# Designing a Nanobody Against a Winged Helix-Turn-Helix Regulator

An exposed tryptophan is the landmark of this site. It sits on a helix of a winged helix-turn-helix transcriptional regulator from Nitrososphaera, with a lysine one turn further along. The binder is a nanobody, a single antibody domain that reaches its target mainly through three loops, CDR1, CDR2 and CDR3.

Target sequence: MKRDRRNFYPSLRVISKILRILLENPTITRTDLCQKAGLNYSRFLNHLDWLGQKGIIELKLDSCRVVVTLTKNGREFTMMLNQNNIR

Starting nanobody: QVQLQESGGGLVQAGGSLRLSCAASRSISNVLMMNWYRQPPGMQRELVATITSGGNTNYADSVKGRFTISRDRARNTVYLQMNSLKPEDTGVYYCNAEAINRPEYYIYSYWGQGTQVTVSS

Residues are counted sequentially along each chain, not by an antibody scheme. The structures and the binding outcomes below are all computed estimates, and only experiments could confirm them.

The tryptophan is the target's Trp50 and the lysine its Lys54. Nearby, the target's Phe77 and Met80 offer a greasy helical surface, and its segment from Tyr9 to Leu12 presents an edge of exposed backbone. In the starting model, the binder's CDR3 covers most of this. Glu98 forms a salt bridge with the target's Lys54, while Tyr105 and Ile107 make backbone hydrogen bonds to the target's Leu12 and Pro10. CDR1 and CDR2 lie over Phe77, Met80 and Asn73.

Each step changes one or two residues of the incumbent, the best design so far.

## 1. Arg102Ala + Tyr108Glu

It seems that Arg102Ala + Tyr108Glu, when placed in the incumbent, is unfavorable to predicted binding, so the starting design stays. Both positions are in CDR3. Arg102 has no steady contact with the target, and neither does its alanine replacement. Tyr108 rests against the target's Tyr9, whereas Glu108 hardly meets it, and the whole modelled pose shifts. A likely reason is that glutamate swaps an aromatic ring for a charge beside another aromatic ring, though the pair was tested together.

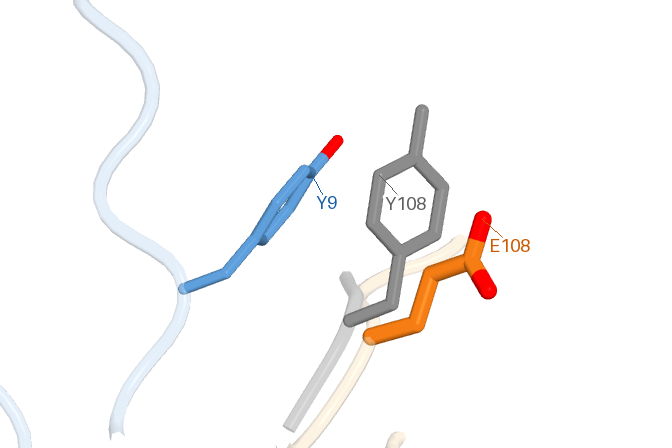
Close-up of Tyr108Glu, with the old side chain in gray, the new one in orange and the target's Tyr9 in blue. Each close-up shows one of several predicted models, with close polar atoms joined by dashes; the text counts only contacts that most of the models share.

## 2. Tyr106Leu

Here Tyr106Leu, in CDR3, is examined on the starting design. Predicted binding to the target is enhanced by it, and the mutation is carried forward. The tyrosine lies against the target's Tyr9 and Ser11, and the leucine touches the same two residues, so the contact list doesn't explain the gain. One possibility is that leucine, having no hydroxyl group, pays less to leave water. As the only change, it earns the credit alone.

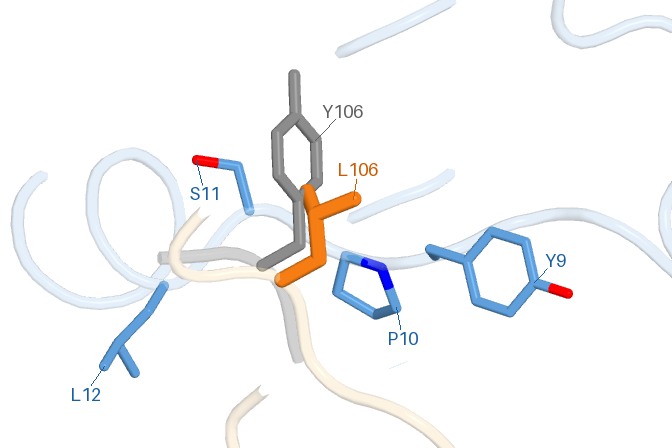
Close-up of Tyr106Leu beside the target's Tyr9, Pro10, Ser11 and Leu12.

## 3. Gly54Asn + Tyr105Gly

Tagged Gly54Asn + Tyr105Gly; the binder is now expected to bind the target more readily than the incumbent, and both mutations are kept. In CDR2, Gly54 only grazes the target's Met80, while Asn54 has a side chain to lay against it. In CDR3, Tyr105 gives up its side-chain contact with the target's Leu12, but Gly105 keeps the backbone hydrogen bond there. Perhaps the new CDR2 contact outweighs the lost ring; the step can't divide the credit.

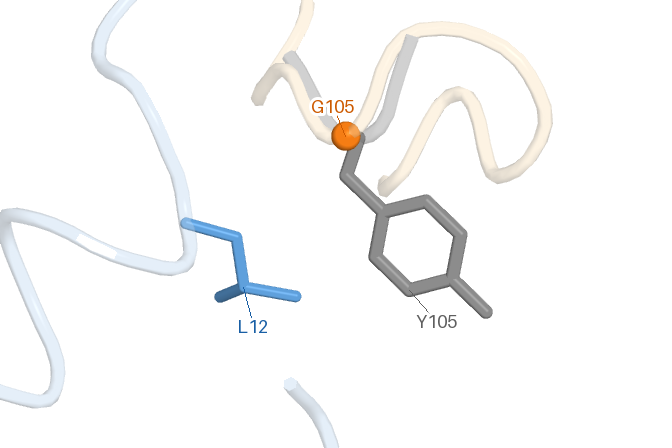
Close-up of Tyr105Gly beside the target's Leu12.

## 4. Thr52Val + Ile107Pro

For Thr52Val + Ile107Pro, predicted binding to the target is far lower, and the incumbent stays. Thr52, in CDR2, rests on the target's Met80. Ile107, in CDR3, makes a backbone hydrogen bond with Pro10 and touches Pro10, Leu12 and Trp50 of the target. With both mutations in place, the model no longer settles on a trustworthy arrangement, so the new contacts can't be read. Proline is a plausible culprit: its ring restricts the backbone and removes an N–H, a poor match for a position that bonds through its backbone.

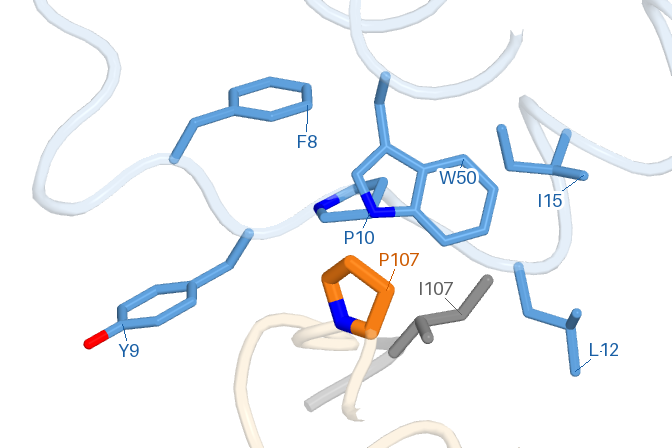
Close-up of Ile107Pro beside the target's Phe8, Tyr9, Pro10, Leu12, Ile15 and Trp50.

## 5. Thr52Leu + Ser53Gly

Following Thr52Leu + Ser53Gly, the binder–target complex shows improved predicted binding over the incumbent, and both CDR2 mutations are carried forward. Thr52 touches the target's Met80; Leu52 lies instead against its Glu76 and Phe77. Ser53 is only marginally in contact with Met80 and Asn84, and Gly53 keeps just the faint touch on Met80. Elsewhere, the binder's Met33 reaches the target's Ile56, and its Glu98 gains a hydrogen bond to Trp50. The larger, greasier leucine probably suits Phe77, but the two changes aren't separated.

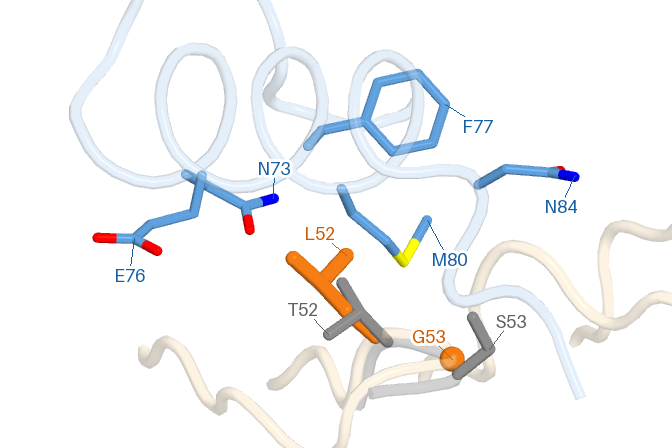
Close-up of Thr52Leu and Ser53Gly beside the target's Asn73, Glu76, Phe77, Met80 and Asn84.

## 6. Gly53Tyr

It seems that Gly53Tyr, when placed in the incumbent, is inconsequential for predicted binding, and the incumbent keeps its glycine. This CDR2 position goes from a faint touch on the target's Met80 to solid contact with both Met80 and Asn84. Meanwhile, the binder's Met33 loses its contact with Ile56, and Glu98 its hydrogen bond to Trp50. The gains and losses may simply offset each other.

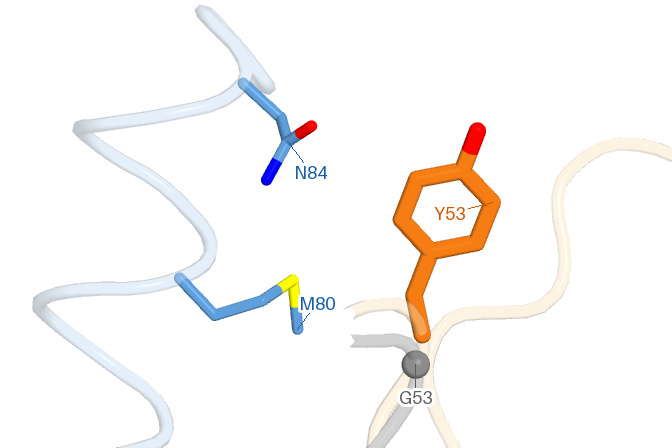
Close-up of Gly53Tyr beside the target's Met80 and Asn84.

## 7. Glu98Thr

Here Glu98Thr is examined. Predicted binding to the target is diminished by it, and the incumbent stays. Glu98, in CDR3, has a salt bridge with the target's Lys54 and a hydrogen bond to Trp50, and lies against both. Thr98 still touches Trp50 and forms a hydrogen bond to Lys54, but, being neutral, it can't form a salt bridge. That lost charge pairing is the likeliest reason. The binder's Tyr37 also drops its hydrogen bond to Lys54.

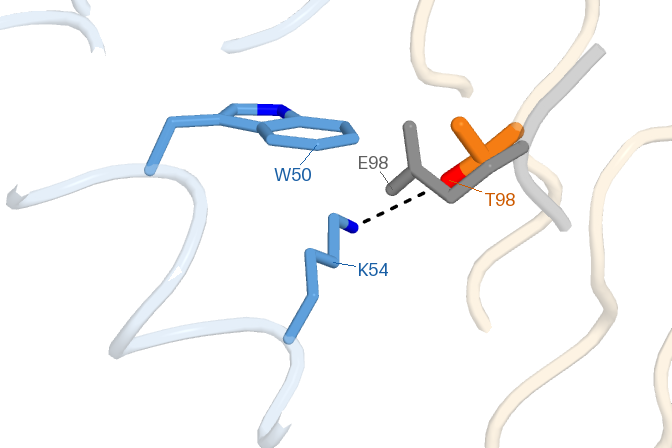
Close-up of Glu98Thr beside the target's Trp50 and Lys54.

## 8. Arg102Trp

Tagged Arg102Trp; the binder is now predicted to bind the target about as before, so the incumbent is unchanged. Arg102 has no steady contact with the target, while Trp102 finds a place against its Leu12. At the same time, the binder's Leu32, in CDR1, lets go of Met80. One greasy contact appears and another disappears, which may be why nothing is gained overall.

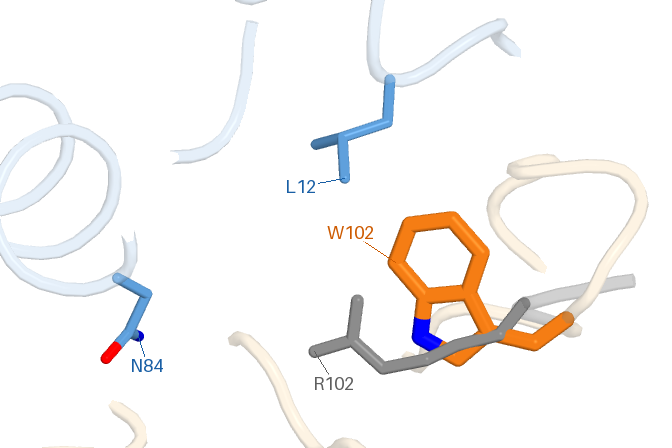
Close-up of Arg102Trp beside the target's Leu12 and Asn84.

## 9. Asn56Asp + Ile107Val

For Asn56Asp + Ile107Val, predicted binding to the target is steady, and neither mutation is adopted. Asn56, in CDR2, lies at the fringe near the target's Glu76; Asp56 puts a like charge close to it. Val107 keeps the backbone hydrogen bond and the contact with Pro10 but no longer reaches Trp50. The binder's Asn58 gains hydrogen bonds to Lys72, Asn73 and Glu76, which may compensate. Valine is still a greasy side chain, only smaller.

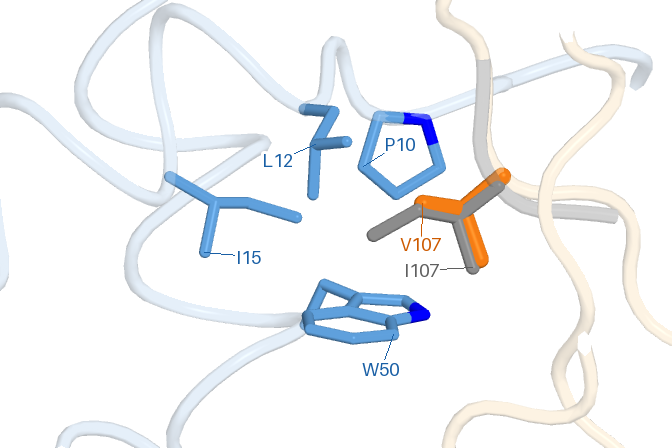
Close-up of Ile107Val beside the target's Pro10, Leu12, Ile15 and Trp50.

## 10. Asn58Trp + Ile107Phe

Following Asn58Trp + Ile107Phe, the binder–target complex shows impaired predicted binding, and the incumbent stays. In CDR2, Trp58 rests on the target's Asn73, just as Asn58 did. In CDR3, Phe107 keeps the backbone bond to Pro10 and spreads over Pro10, Ser11, Leu12, Ile15, Trp50 and Phe77. More contact comes with a worse prediction, so the contacts don't explain it. Two bulky aromatic rings may be costly to fit, but neither was tried alone.

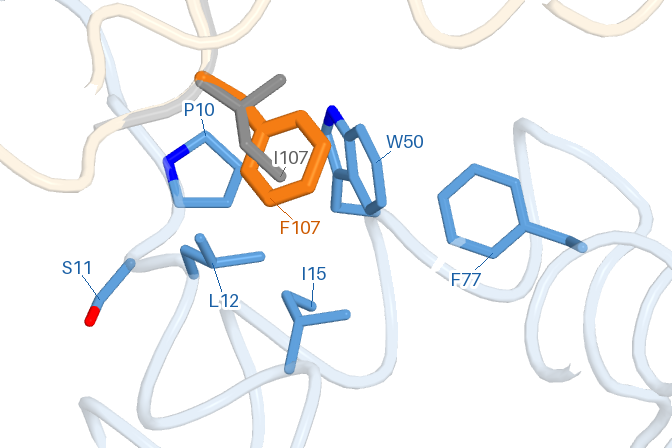
Close-up of Ile107Phe beside the target's Pro10, Ser11, Leu12, Ile15, Trp50 and Phe77.

## 11. Leu52Asn + Glu98Asp

It seems that Leu52Asn + Glu98Asp, when placed in the incumbent, is inconsequential for predicted binding; the incumbent stays. Asn52 moves from the target's Glu76 and Phe77 to Met80. Asp98 keeps the salt bridge with Lys54 but loses Trp50, which the binder's Met33 now touches. The binder's Asn54 adds hydrogen bonds to the target's Gln83 and Asn84. Retaining the negative charge at 98 probably helps the pair hold level.

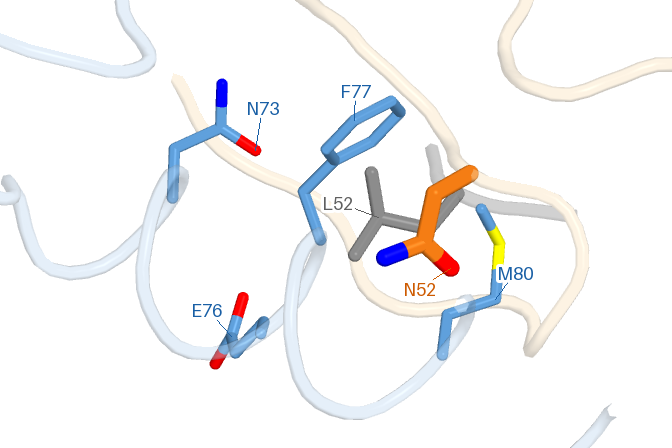
Close-up of Leu52Asn beside the target's Asn73, Glu76, Phe77 and Met80.

## 12. Asn56Ser + Arg102Met

Here Asn56Ser + Arg102Met is examined. Predicted binding to the target is unaffected by it, and the incumbent stays. Ser56 remains at the fringe near the target's Glu76, as Asn56 was, and Met102 has no more steady contact than Arg102. Two positions that contribute little contact are exchanged for two that do the same, which fits the flat result.

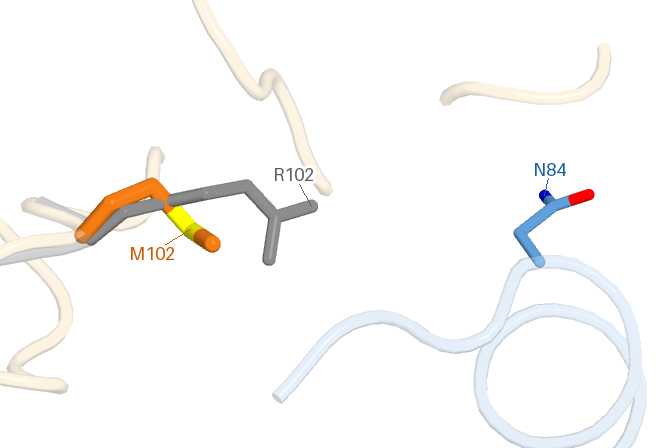
Close-up of Arg102Met beside the target's Asn84.

## 13. Asn54Asp + Ile107Thr

Tagged Asn54Asp + Ile107Thr; the binder is now predicted to bind the target far less readily, and the incumbent stays. Asp54 still rests on the target's Met80. Thr107 keeps the backbone bond to Pro10, and its side chain adds another to Pro10's backbone, but contact with Trp50 goes. The pose shifts, and the binder's Leu106 leaves Tyr9. More polarity at 107 and a new charge at 54 are both possible causes; the step can't choose between them.

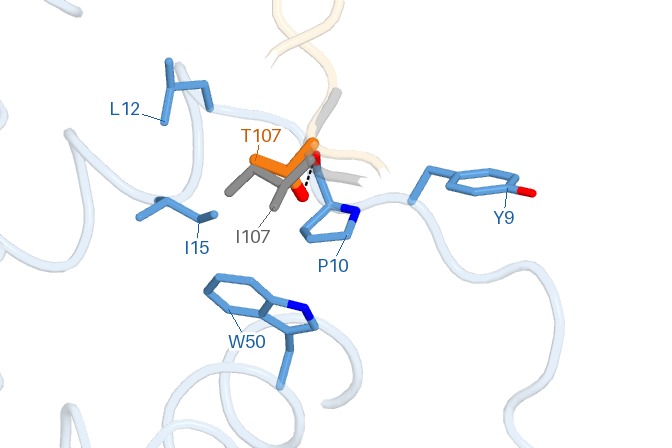
Close-up of Ile107Thr beside the target's Tyr9, Pro10, Leu12, Ile15 and Trp50.

## 14. Val31Trp + Asn35Gln

For Val31Trp + Asn35Gln, both in CDR1, predicted binding to the target is steady, and the incumbent stays. Trp31 finds no steady contact, like Val31 before it. Gln35, longer than Asn35, lies against the target's Lys54 and hydrogen-bonds to both its side chain and its backbone. Yet the binder's Met33 loses Ile56, and Glu98 loses its hydrogen bond to Trp50. New polar contacts may only be replacing old ones.

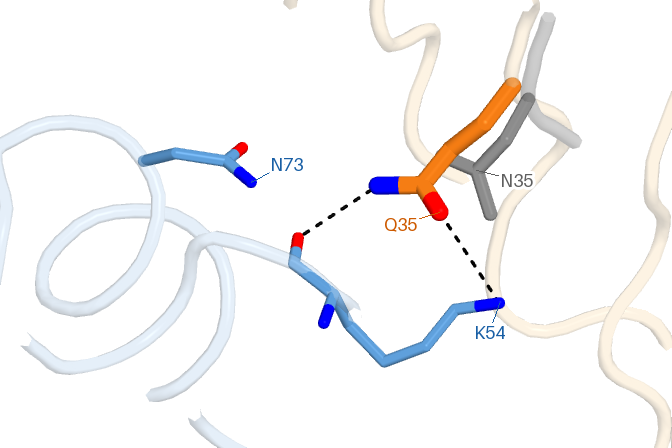
Close-up of Asn35Gln beside the target's Lys54 and Asn73.

## 15. Leu32Phe + Ile107Leu

Following Leu32Phe + Ile107Leu, the binder–target complex shows severely impaired predicted binding, and the incumbent stays. Leu32, in CDR1, nestles among the target's Phe77, Met80 and Ile86; Ile107 holds Pro10 and Trp50. Both replacements are greasy, so the changes look mild, yet the model finds no dependable placement for the binder. With no contacts to trust, the cause stays open. The shape of these side chains may matter as well as their greasiness.

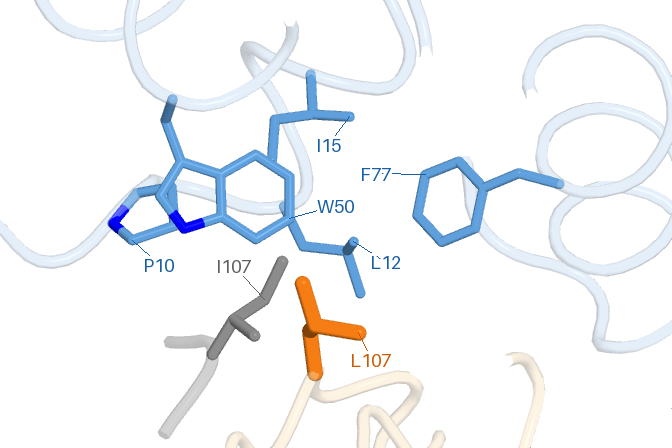
Close-up of Ile107Leu beside the target's Pro10, Leu12, Ile15, Trp50 and Phe77.

## 16. Asn35Asp + Tyr108Ile

It seems that Asn35Asp + Tyr108Ile, when placed in the incumbent, is unfavorable to predicted binding, and the incumbent stays. Asp35 gains a salt bridge with the target's Lys54, which Glu98 already engages. Ile108 still touches Tyr9, but without an aromatic ring, a possible reason for the loss. The binder's Met33 also leaves Ile56, and Glu98 loses its hydrogen bond to Trp50.

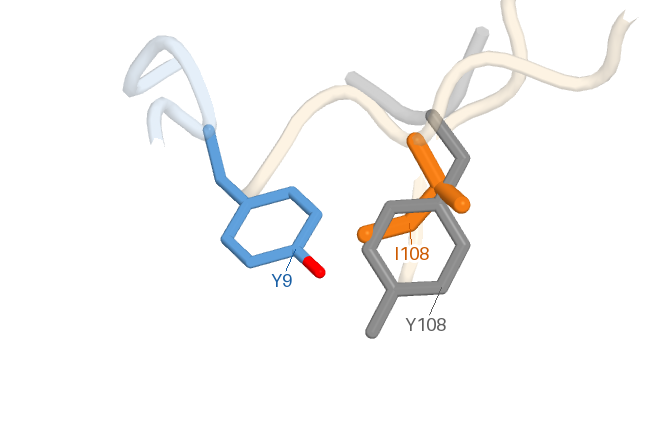
Close-up of Tyr108Ile beside the target's Tyr9.

## 17. Glu98Asp + Gly105Asn

Here Glu98Asp + Gly105Asn is examined. Predicted binding to the target is unaffected by it, and the incumbent stays. Asp98 keeps the salt bridge with Lys54 and the contact with Trp50, losing only its hydrogen bond to the latter. Asn105 keeps the backbone bond to the target's Leu12. With both the charge and the backbone link preserved, a level result is unsurprising.

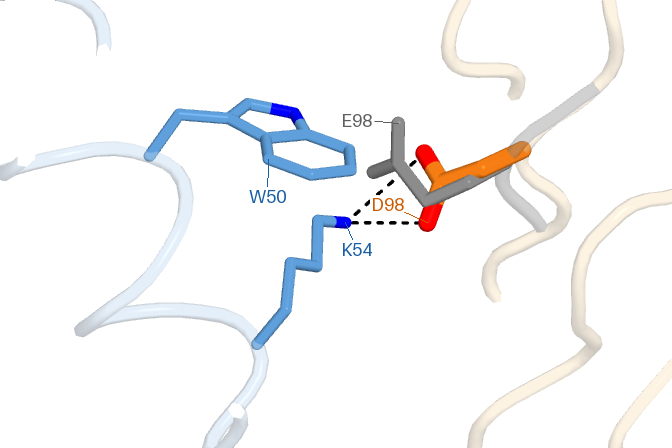
Close-up of Glu98Asp beside the target's Trp50 and Lys54.

## The final design

The last incumbent carries Thr52Leu, Ser53Gly, Gly54Asn, Tyr105Gly and Tyr106Leu, and is predicted to bind far better than the starting design.

Final nanobody: QVQLQESGGGLVQAGGSLRLSCAASRSISNVLMMNWYRQPPGMQRELVATILGNGNTNYADSVKGRFTISRDRARNTVYLQMNSLKPEDTGVYYCNAEAINRPEGLIYSYWGQGTQVTVSS

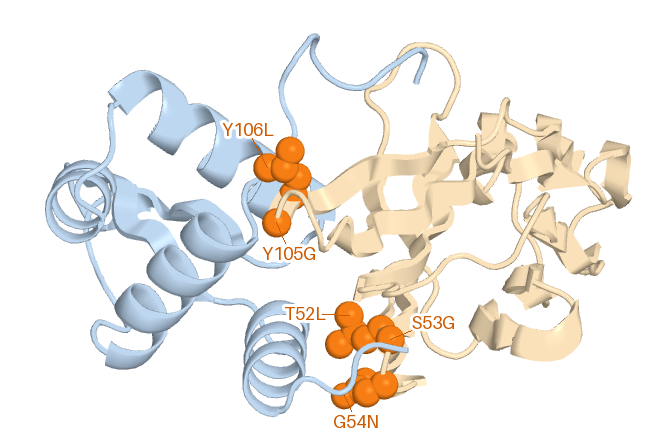
The whole final complex, with the target in pale blue, the binder in pale orange and the side chains that differ from the start as orange spheres.

## What this target wants from a binder

The predictions favor an acid at binder position 98, facing the target's Lys54 and Trp50. Threonine there is worse, while aspartate holds level in two paired steps.

At 107, they favor a greasy, modest side chain on a backbone that can bond to Pro10. Isoleucine is the safe choice and valine seems tolerated. Pairs containing proline, threonine or leucine fall far behind, and one with phenylalanine does worse, though each had a partner that may share the blame.

Against Tyr9, leucine at 106 is the clearest single gain. Tyrosine at 108 looks worth keeping, since both pairs that replace it lose ground. At 105, a backbone bond to Leu12 seems to be enough.

Over Phe77 and Met80, the favored set is leucine at 32 and 52 with asparagine at 54, although 52 also tolerates asparagine in one pair. Positions 56 and 102 appear forgiving.

The main things to avoid are losing the negative charge at 98, disturbing 107, and counting contacts as if each were a gain: several steps add them with no predicted benefit.